# Substitutions in a minibinder against a Clostridiaceae SH3 domain-containing protein

A tryptophan set in a loop marks the binding site on this target, an SH3 domain-containing protein from Clostridiaceae. Three more tryptophans lie on strands, and the site also takes in a largely nonpolar loop and a few charged side chains. The binder is an 82-residue minibinder. All structures and binding effects described here are computed, and none is measured.

Target sequence: MKYRVVFPHIANEINFLDLKKGDRVVKGEEFIGNPVWKNWVYCISEGTLREGWIPKQLLADLGEEYYLTEDYTSKELDCSKGDILIPMNEMNGWAFCVNPEKQTRGWVPLAKLELMI

Starting binder sequence: MKLTSEEPIEILRNNLGSPEYILLKDGDDYIDVRVAKEDGKKYVQVIYNSDVSEEEALEILKKNFPEIDFSKIPFVFQKVEN

The two are predicted to dock like this:
């Protein structure tokens, strides 16, 4: 299965999360007012002070703390219209994609992608 | 908790369809709207395709959120190739 990019995506995160299964994070000051966002948690990685949104599906709740149930990066993928991407995972309106031609990877909004037949 | 008037940029942020992001369409024209932060200050980044002017991109945004006072929002506009 492949996607074609129909609208460019410009990654605007300089400091993205890069976490491993079992890593601990704490809630940052966010957040919850928009129902679409309730499937995302804004978190701070202890030790690095990096911050970002994490899909709720990837977090196990320890009260004031969460831990990652799998490896996770919040890195977004810069892409141009016409790029061909291979999706690896899709969550909450985003797809984690690989661009095999550029050998890059990251999250892209599904709204910017069309399924290739 | 003390109440203050919510800033227009915060009202916009709370109306976006994904964490601080939305893609708006008007026919074949797209604009990508995000709330971003630099040096502790928030601004709205608007990314639009080359068939749309900056003025047209702002009008698309205003049509989608007519209740928001955009005159008080700091913008960065960025044109991209089709």
């Amino acid at each position: 299965m492949k996607y074609r990019v129909v609208f460019p995506h410009i990654a605007n995160e300089i400091n993205f999360l890069d976490l491993k299964k079992g890593d601990r994070v704490v809630k940052g000051e966010e957040f919850i007012g928009n129902p679409v966002w309730k499937n995302w948690v804004y978190c701070i990685s202890e030790g690095t002070l990096r911050e970002g949104w994490i899909p709720k599906q990837l977090l196990a709740d320890l009260g004031e703390e969460y831990y990652l149930t799998e490896d996770y990066t919040s890195k977004e993928l810069d892409c141009s219209k016409g790029d061909i991407l291979i999706p690896m995972n899709e969550m909450n309106g985003w797809a984690f994609c690989v661009n095999p031609e550029k050998q890059t990877r990251g999250w892209v909004p599904l709204a910017k992608l069309e399924l290739m037949i | 908790m003390k109440l203050t008037s919510e800033e227009p940029i915060e009202i916009l942020r709370n109306n976006l369809g994904s964490p601080e992001y939305i893609l708006l369409k008007d026919g074949d024209d797209y604009i990508d709207v995000r709330v971003a932060k630099e040096d502790g200050k928030k601004y709205v980044q608007v990314i639009y395709n080359s068939d749309v002017s900056e003025e047209e991109a702002l009008e698309i945004l205003k049509k989608n959120f007519p209740e928001i006072d955009f005159s008080k929002i700091p913008f960065v506009f960025q044109k991209v190739e089709n």

At the start, binder P19, E20 and Y21 lie against the target's loop tryptophan W37 and its companions W40, W53 and W94. The binder's strands cover target F7, P8 and I10, while binder D32 and R34 form salt bridges with target K112 and E76, respectively. Each mutant is made from, and compared with, the best design so far, called the incumbent.

## The strands and their charged partners

N49->E renders the binder more potent in predicted binding. On the third strand, the asparagine has no steady contact, whereas the glutamate rests against target F7 and P8 and forms a salt bridge with target K81. Its extra methylene probably helps it reach the nonpolar loop. Elsewhere, binder E20 gains contact with target W53, while packing is lost between binder P19 and target W37 and between binder R34 and target N12. This mutant becomes the incumbent.

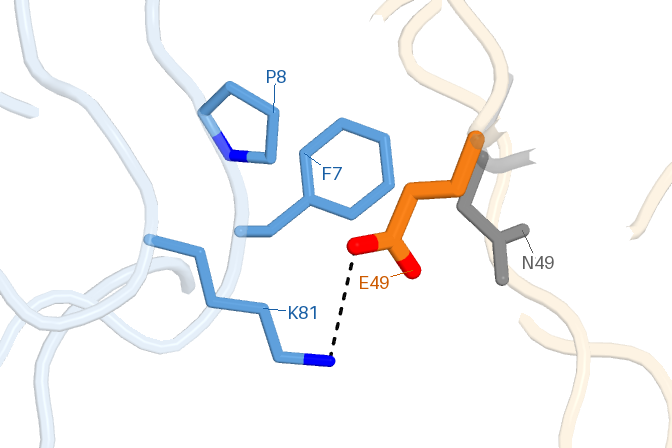
N49->E beside target F7, P8 and K81, with the old side chain in gray, the new one in orange and target residues in blue. Throughout, dashed lines are the polar contacts of just the one model drawn; the text follows the consensus of the predictions, so the two can differ.

Once E20->Y is in place, the binder is predicted to hold the target about as before. Like the glutamate, this first-strand tyrosine lies against target W37 and W53, and it also reaches target E30. An aromatic ring among the tryptophans brings no evident advantage, and the incumbent stays.

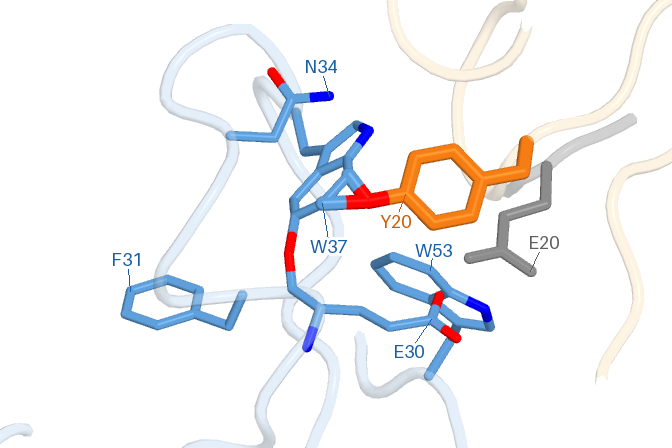
E20->Y with target E30, W37 and W53.

For R34->V with V80->L, the prediction is much weaker binding. In the incumbent, R34 on the second strand pairs with target E76, and V80 on the fourth rests on target P8. The mutant cannot be placed reliably on the target. Losing the salt bridge is a plausible cause, but the larger leucine may also fit poorly, and neither substitution is kept.

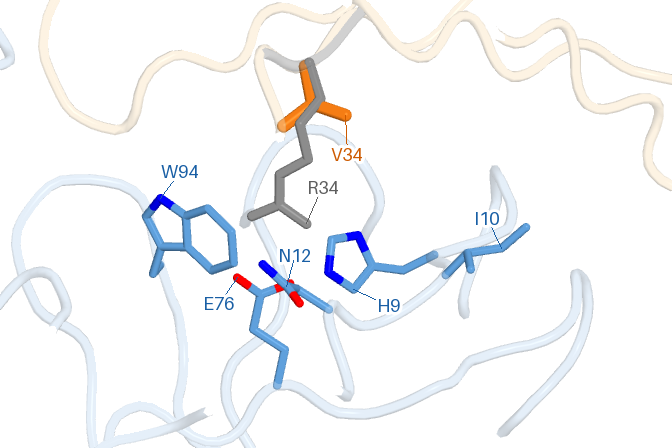
R34->V, laid onto the earlier design's pose, near target N12 and E76.

The D32->Y mutant is predicted to bind the target far worse. The second-strand aspartate contacts target F7 and forms a salt bridge with target K112, whereas the tyrosine version has no dependable binding geometry. A bulky, neutral ring presumably forfeits the charge pairing and may crowd the site. D32 is retained.

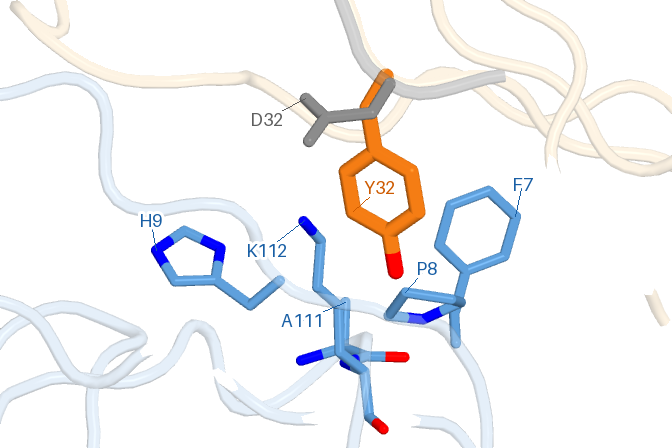
D32->Y with target F7, A111 and K112.

## Around the tryptophan cluster

Computed binding after E20->S remains comparable. Serine only grazes target W37 and W53, against which the glutamate packs, and binder S18 loses its hydrogen bond to target W40. Together with the tyrosine result, this suggests that side-chain packing at position 20 contributes little. The incumbent is unchanged.

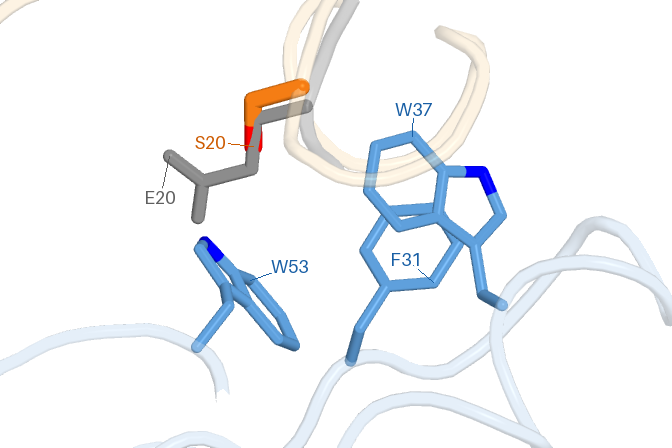
E20->S with target F31, W37 and W53.

S18->I leaves the binder neither more nor less potent in the predictions. The loop serine touches target W40 and hydrogen-bonds to it. Isoleucine exchanges that bond for nonpolar contact with target V36, W37 and W40, and both residues bond to target W94 through the backbone. The exchange appears roughly even, and it is not carried forward.

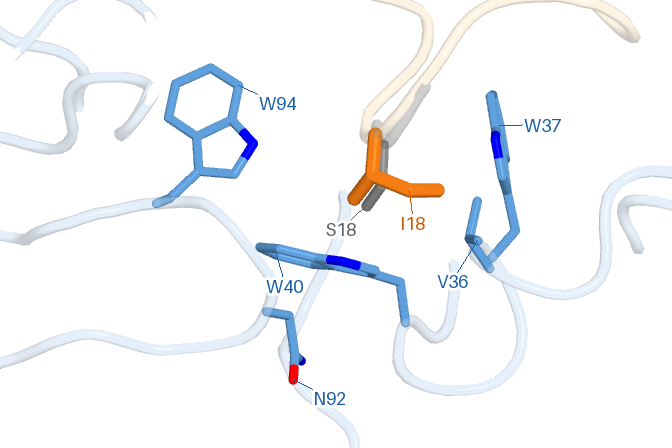
S18->I among target V36, W37, W40 and W94.

Once R13->N, D32->S and E49->R are introduced together, the binder is expected to bind more loosely. On the binder's first helix, position 13 loses a salt bridge with target E29 and contact with target F31. Binder S32 still touches target F7 but offers target K112 only a hydrogen bond in place of a salt bridge. Binder R49 keeps target F7 and gives up P8 and K81.

New contacts, including a salt bridge from binder E20 to target K112, evidently do not compensate. The three lost charge pairs may account for the decline, though no single substitution can be blamed, and the incumbent stands.

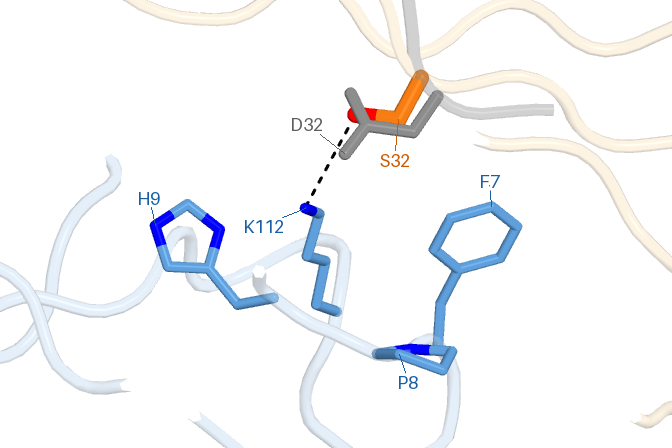
D32->S with target F7 and K112.

For N14->R, P19->I and E20->I combined, the computed result is weaker binding. In the incumbent, helical N14 only brushes target F31 and N34, loop residue P19 sits against target W40, W53 and W94, and E20 meets target W37 and W53. The mutant's placement is too uncertain to read contacts from. Proline rings stack well on tryptophan, so the loss of P19 is a reasonable suspect, although it is not isolated here. All three substitutions are dropped.

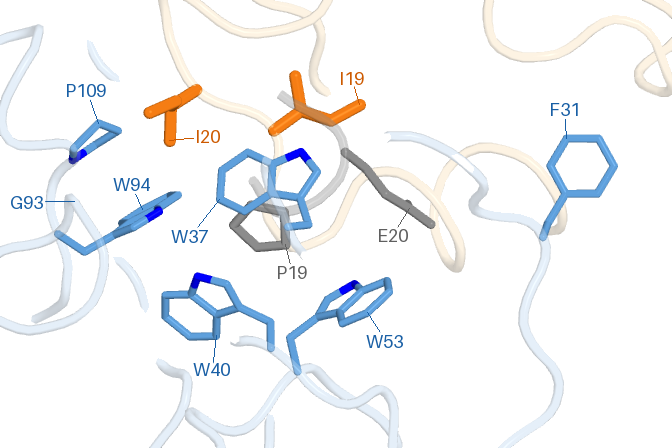
P19->I and E20->I with target W37, W40, W53 and W94.

## The target's N-terminal loop and the binder's loops

The mutant carrying Y30->E and Q45->H is predicted to bind the target better. On the binder's second strand, position 30 contacts target F7 with either side chain. On the third, a glutamine that scarcely reaches target I10 gives way to a histidine that hydrogen-bonds to target N12. Binder S18 also switches a hydrogen bond from target W40 to W94, and binder P19 loses contact with W94. The histidine's bond may help, but the credit belongs to the pair, and both enter the incumbent.

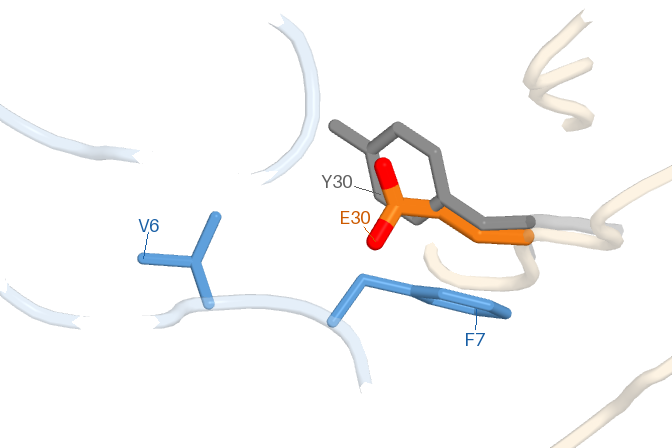
Y30->E beside target V6 and F7.

Modelled binding after N82->D stays about level. The binder's C-terminal asparagine has only a glancing contact with target K81, and the aspartate forms no steady contact despite its complementary charge. Elsewhere, binder R13 and K42 gain salt bridges with target E30, while binder E20 comes close to that same negative charge. The substitution is not kept.

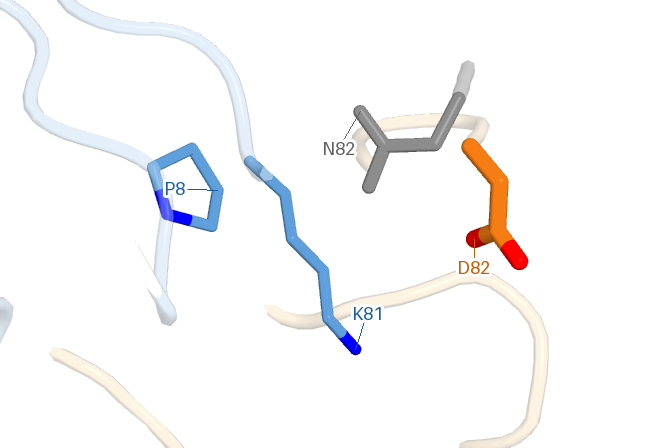
N82->D with target P8 and K81.

P19->Y renders the binder less potent in predicted binding. Proline lies against target W40 and W53, whereas tyrosine contacts W40 and W94, and binder S18 loses a hydrogen bond to target W94. The compact proline probably both fits the tryptophans and restrains the loop in a way that tyrosine cannot. P19 stays.

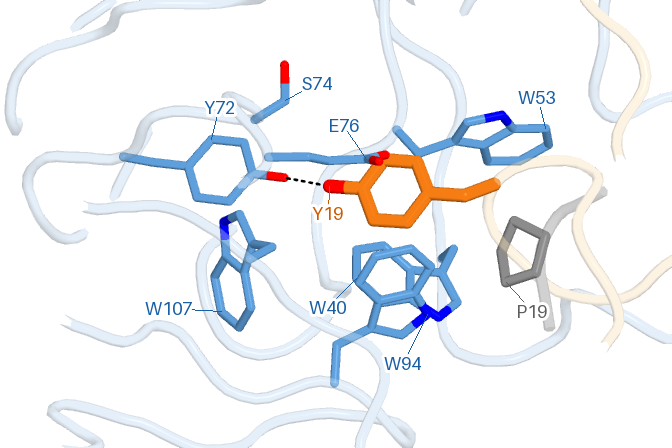
P19->Y among target W40, W53 and W94.

With N82->K in place, the binder is expected to bind much as before. Where the asparagine skims target K81, the lysine brings a like charge near it. Meanwhile, binder R13 pairs with target E30, binder E20 approaches that residue, and binder N14 hydrogen-bonds to target N34. Tolerance of either charge suggests that this terminus matters little, and the incumbent is retained.

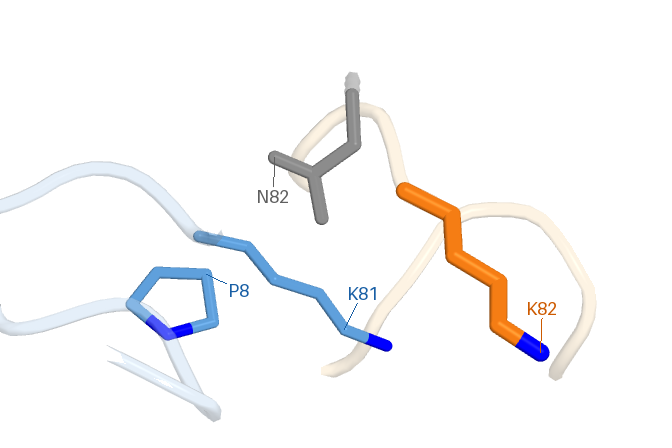
N82->K with target P8 and K81.

For S18->G, the prediction is tighter binding. The serine's hydrogen bond to target W94 is succeeded by one from the glycine backbone, and binder P19 regains its contact with W94. Since isoleucine adds packing here without benefit, the gain may come from glycine's backbone freedom, which could let the loop settle against the tryptophans. G18 joins the incumbent.

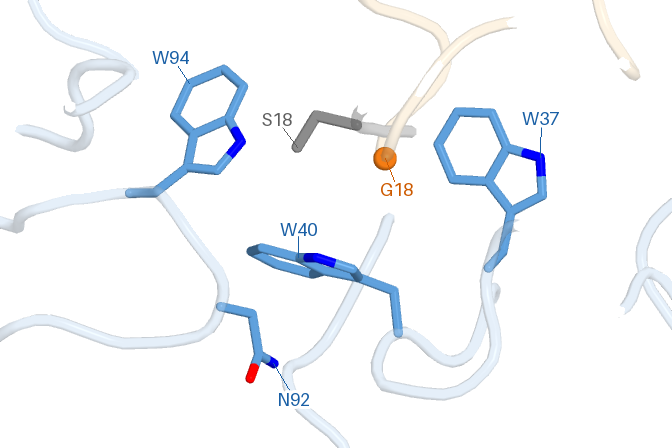
S18->G with target W37, W40 and W94.

## The first two strands and the preceding loop

The E20->K mutant is predicted to bind the target worse. Lysine keeps the contact with target W53, loses that with W37, and removes a negative charge from the vicinity of target E30. These contacts do not readily explain the result, since relieving repulsion should help and serine is tolerated with very little packing. Binder E20 is retained.

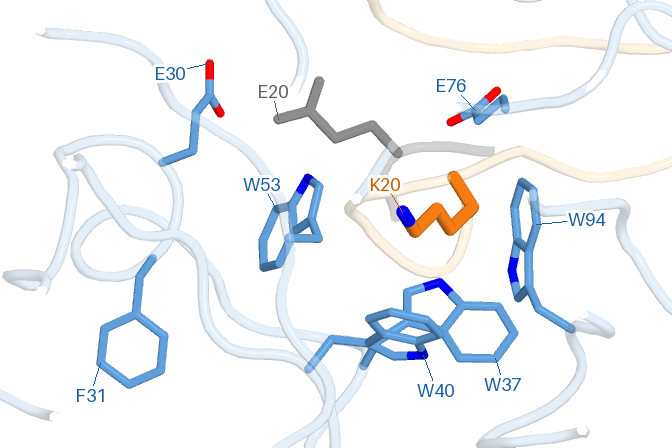
E20->K with target E30, W37 and W53.

Computed binding after D32->F and Q78->M deteriorates sharply. In the incumbent, D32 touches target F7 and K112 and forms a salt bridge with the latter, while Q78 on the fourth strand lies against target I10. No trustworthy arrangement emerges for the mutant, which is set aside. The result echoes that of tyrosine at position 32 and again points to an aromatic ring displacing the charge pair, although the methionine may contribute.

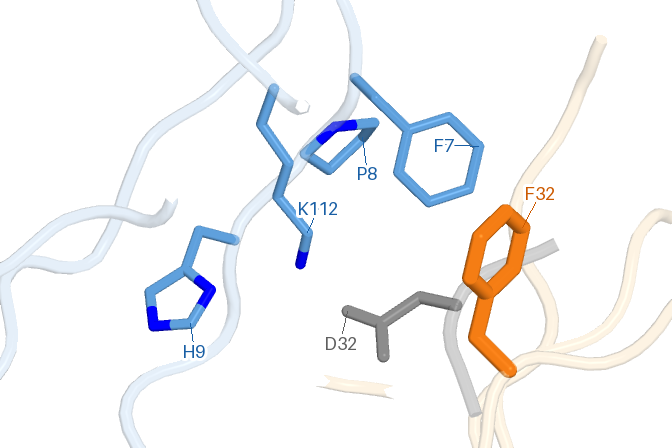
D32->F with target F7 and K112.

P19->L together with L23->K renders the binder far less potent in the predictions. The incumbent's P19 contacts target W40, W53 and W94, and its first-strand L23 covers target F7 and A111. How the mutant would sit is unresolved. It both removes the proline ring and brings a charge to a nonpolar patch, either of which could be costly, and neither substitution is kept.

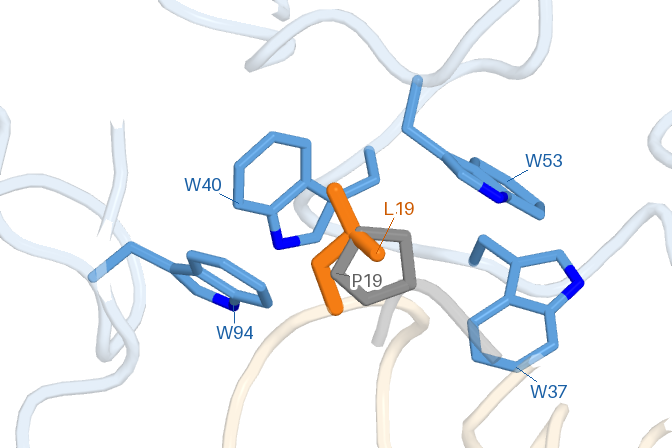
P19->L among target W37, W40, W53 and W94.

Once Y21->E, E30->G and I47->V are made, the binder is predicted to bind more tightly. On the first strand, the tyrosine lies against target W94, P109 and K112; the glutamate leaves W94, keeps P109 and forms a salt bridge with K112. Glycine at binder position 30 all but gives up contact with target F7, and the third-strand valine touches target I10 as isoleucine does.

Binder R13 also gains contact with target W37, and binder L23 with target K112. A second carboxylate at that lysine is an attractive explanation, but the three substitutions are not separated. All pass into the incumbent.

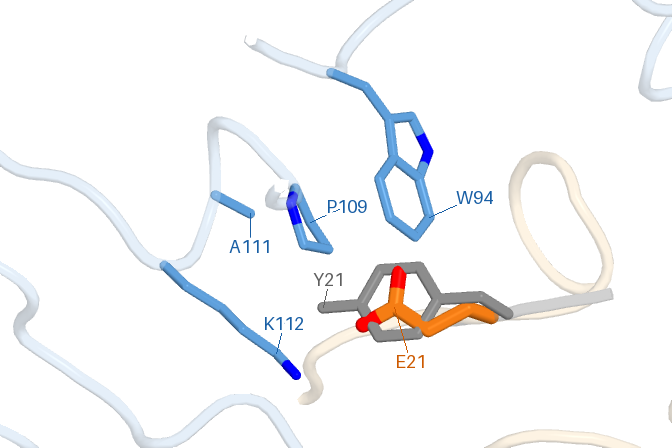
Y21->E with target W94, P109 and K112.

For E49->V, the computed outcome is about the same binding. Valine preserves the glutamate's contacts with target F7 and P8 but cannot pair with target K81. This suggests that the advantage of glutamate over asparagine owes more to covering the loop than to the salt bridge. The incumbent keeps E49.

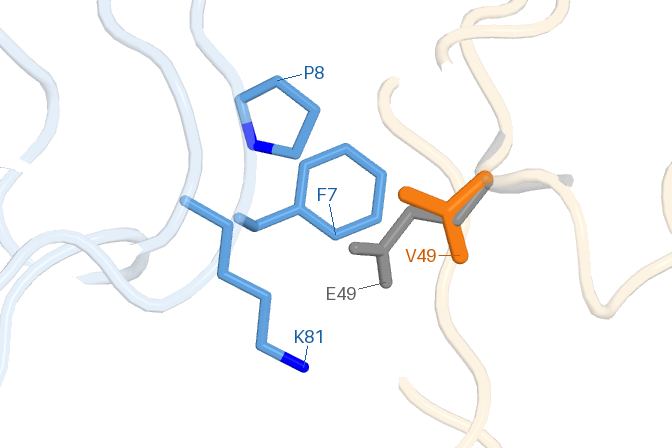
E49->V beside target F7, P8 and K81.

The G17->I mutant is predicted to bind the target far worse. The loop glycine makes a backbone hydrogen bond to target W37, which isoleucine hardly contacts. Backbone bonds from binder L16 to target W37 and from binder G18 to target W94 also disappear, as does the contact of binder R13 with W37. A new contact between binder V80 and target I10 does not make up for them. The branched side chain probably forces the loop out of a shape that glycine allows, and G17 stays.

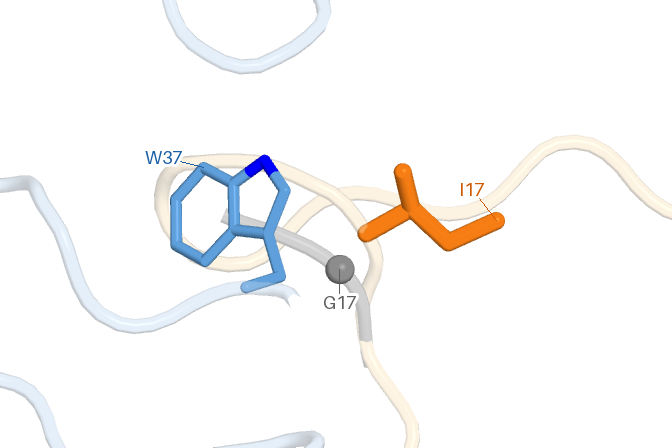
G17->I beside target W37.

## The interface as a whole

The best design of the series differs from the start by S18->G, Y21->E, Y30->G, Q45->H, I47->V and N49->E. It is predicted to bind far better than the starting design, and its interface is modelled with confidence, although the hydrogen bond from binder H45 to target N12 is not among its steady contacts.

Final binder sequence: MKLTSEEPIEILRNNLGGPEEILLKDGDDGIDVRVAKEDGKKYVHVVYESDVSEEEALEILKKNFPEIDFSKIPFVFQKVEN

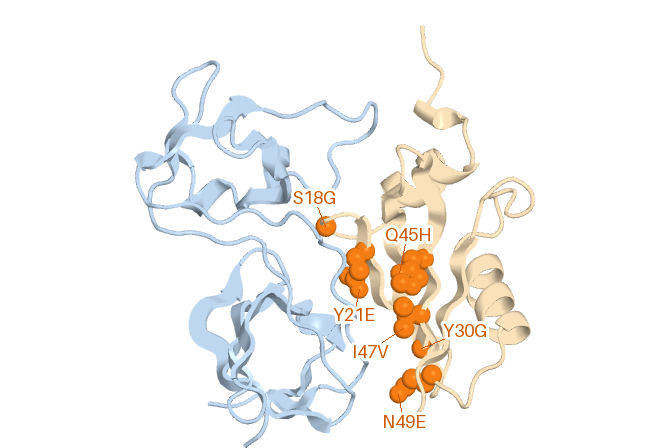
The whole final complex, with the target in pale blue, the binder in pale orange and side chains that differ from the start as orange spheres.

The predictions favor a binder that meets the target's tryptophans with loop backbone and a proline. Binder L16 and G17 hydrogen-bond to target W37, binder G18 bonds to target W94, and binder P19 nestles against target W40, W53 and W94. They also favor acidic side chains facing target K112, most clearly at binder position 32 and probably at 21. Binder R34 opposite target E76 and a nonpolar residue at position 23 look worth preserving, though the evidence for each comes from a double mutant.

Along the target's F7, P8 and I10, modest side chains suffice in the models: valine at binder positions 47 and 80, glutamine at 78, and glutamate or valine at 49. Binder position 82 accepts either charge, and position 20 accepts glutamate, serine or tyrosine. The predictions argue against lysine at 20, a bulky branched residue at 17, replacement of the proline at 19, and an aromatic ring in place of the aspartate at 32.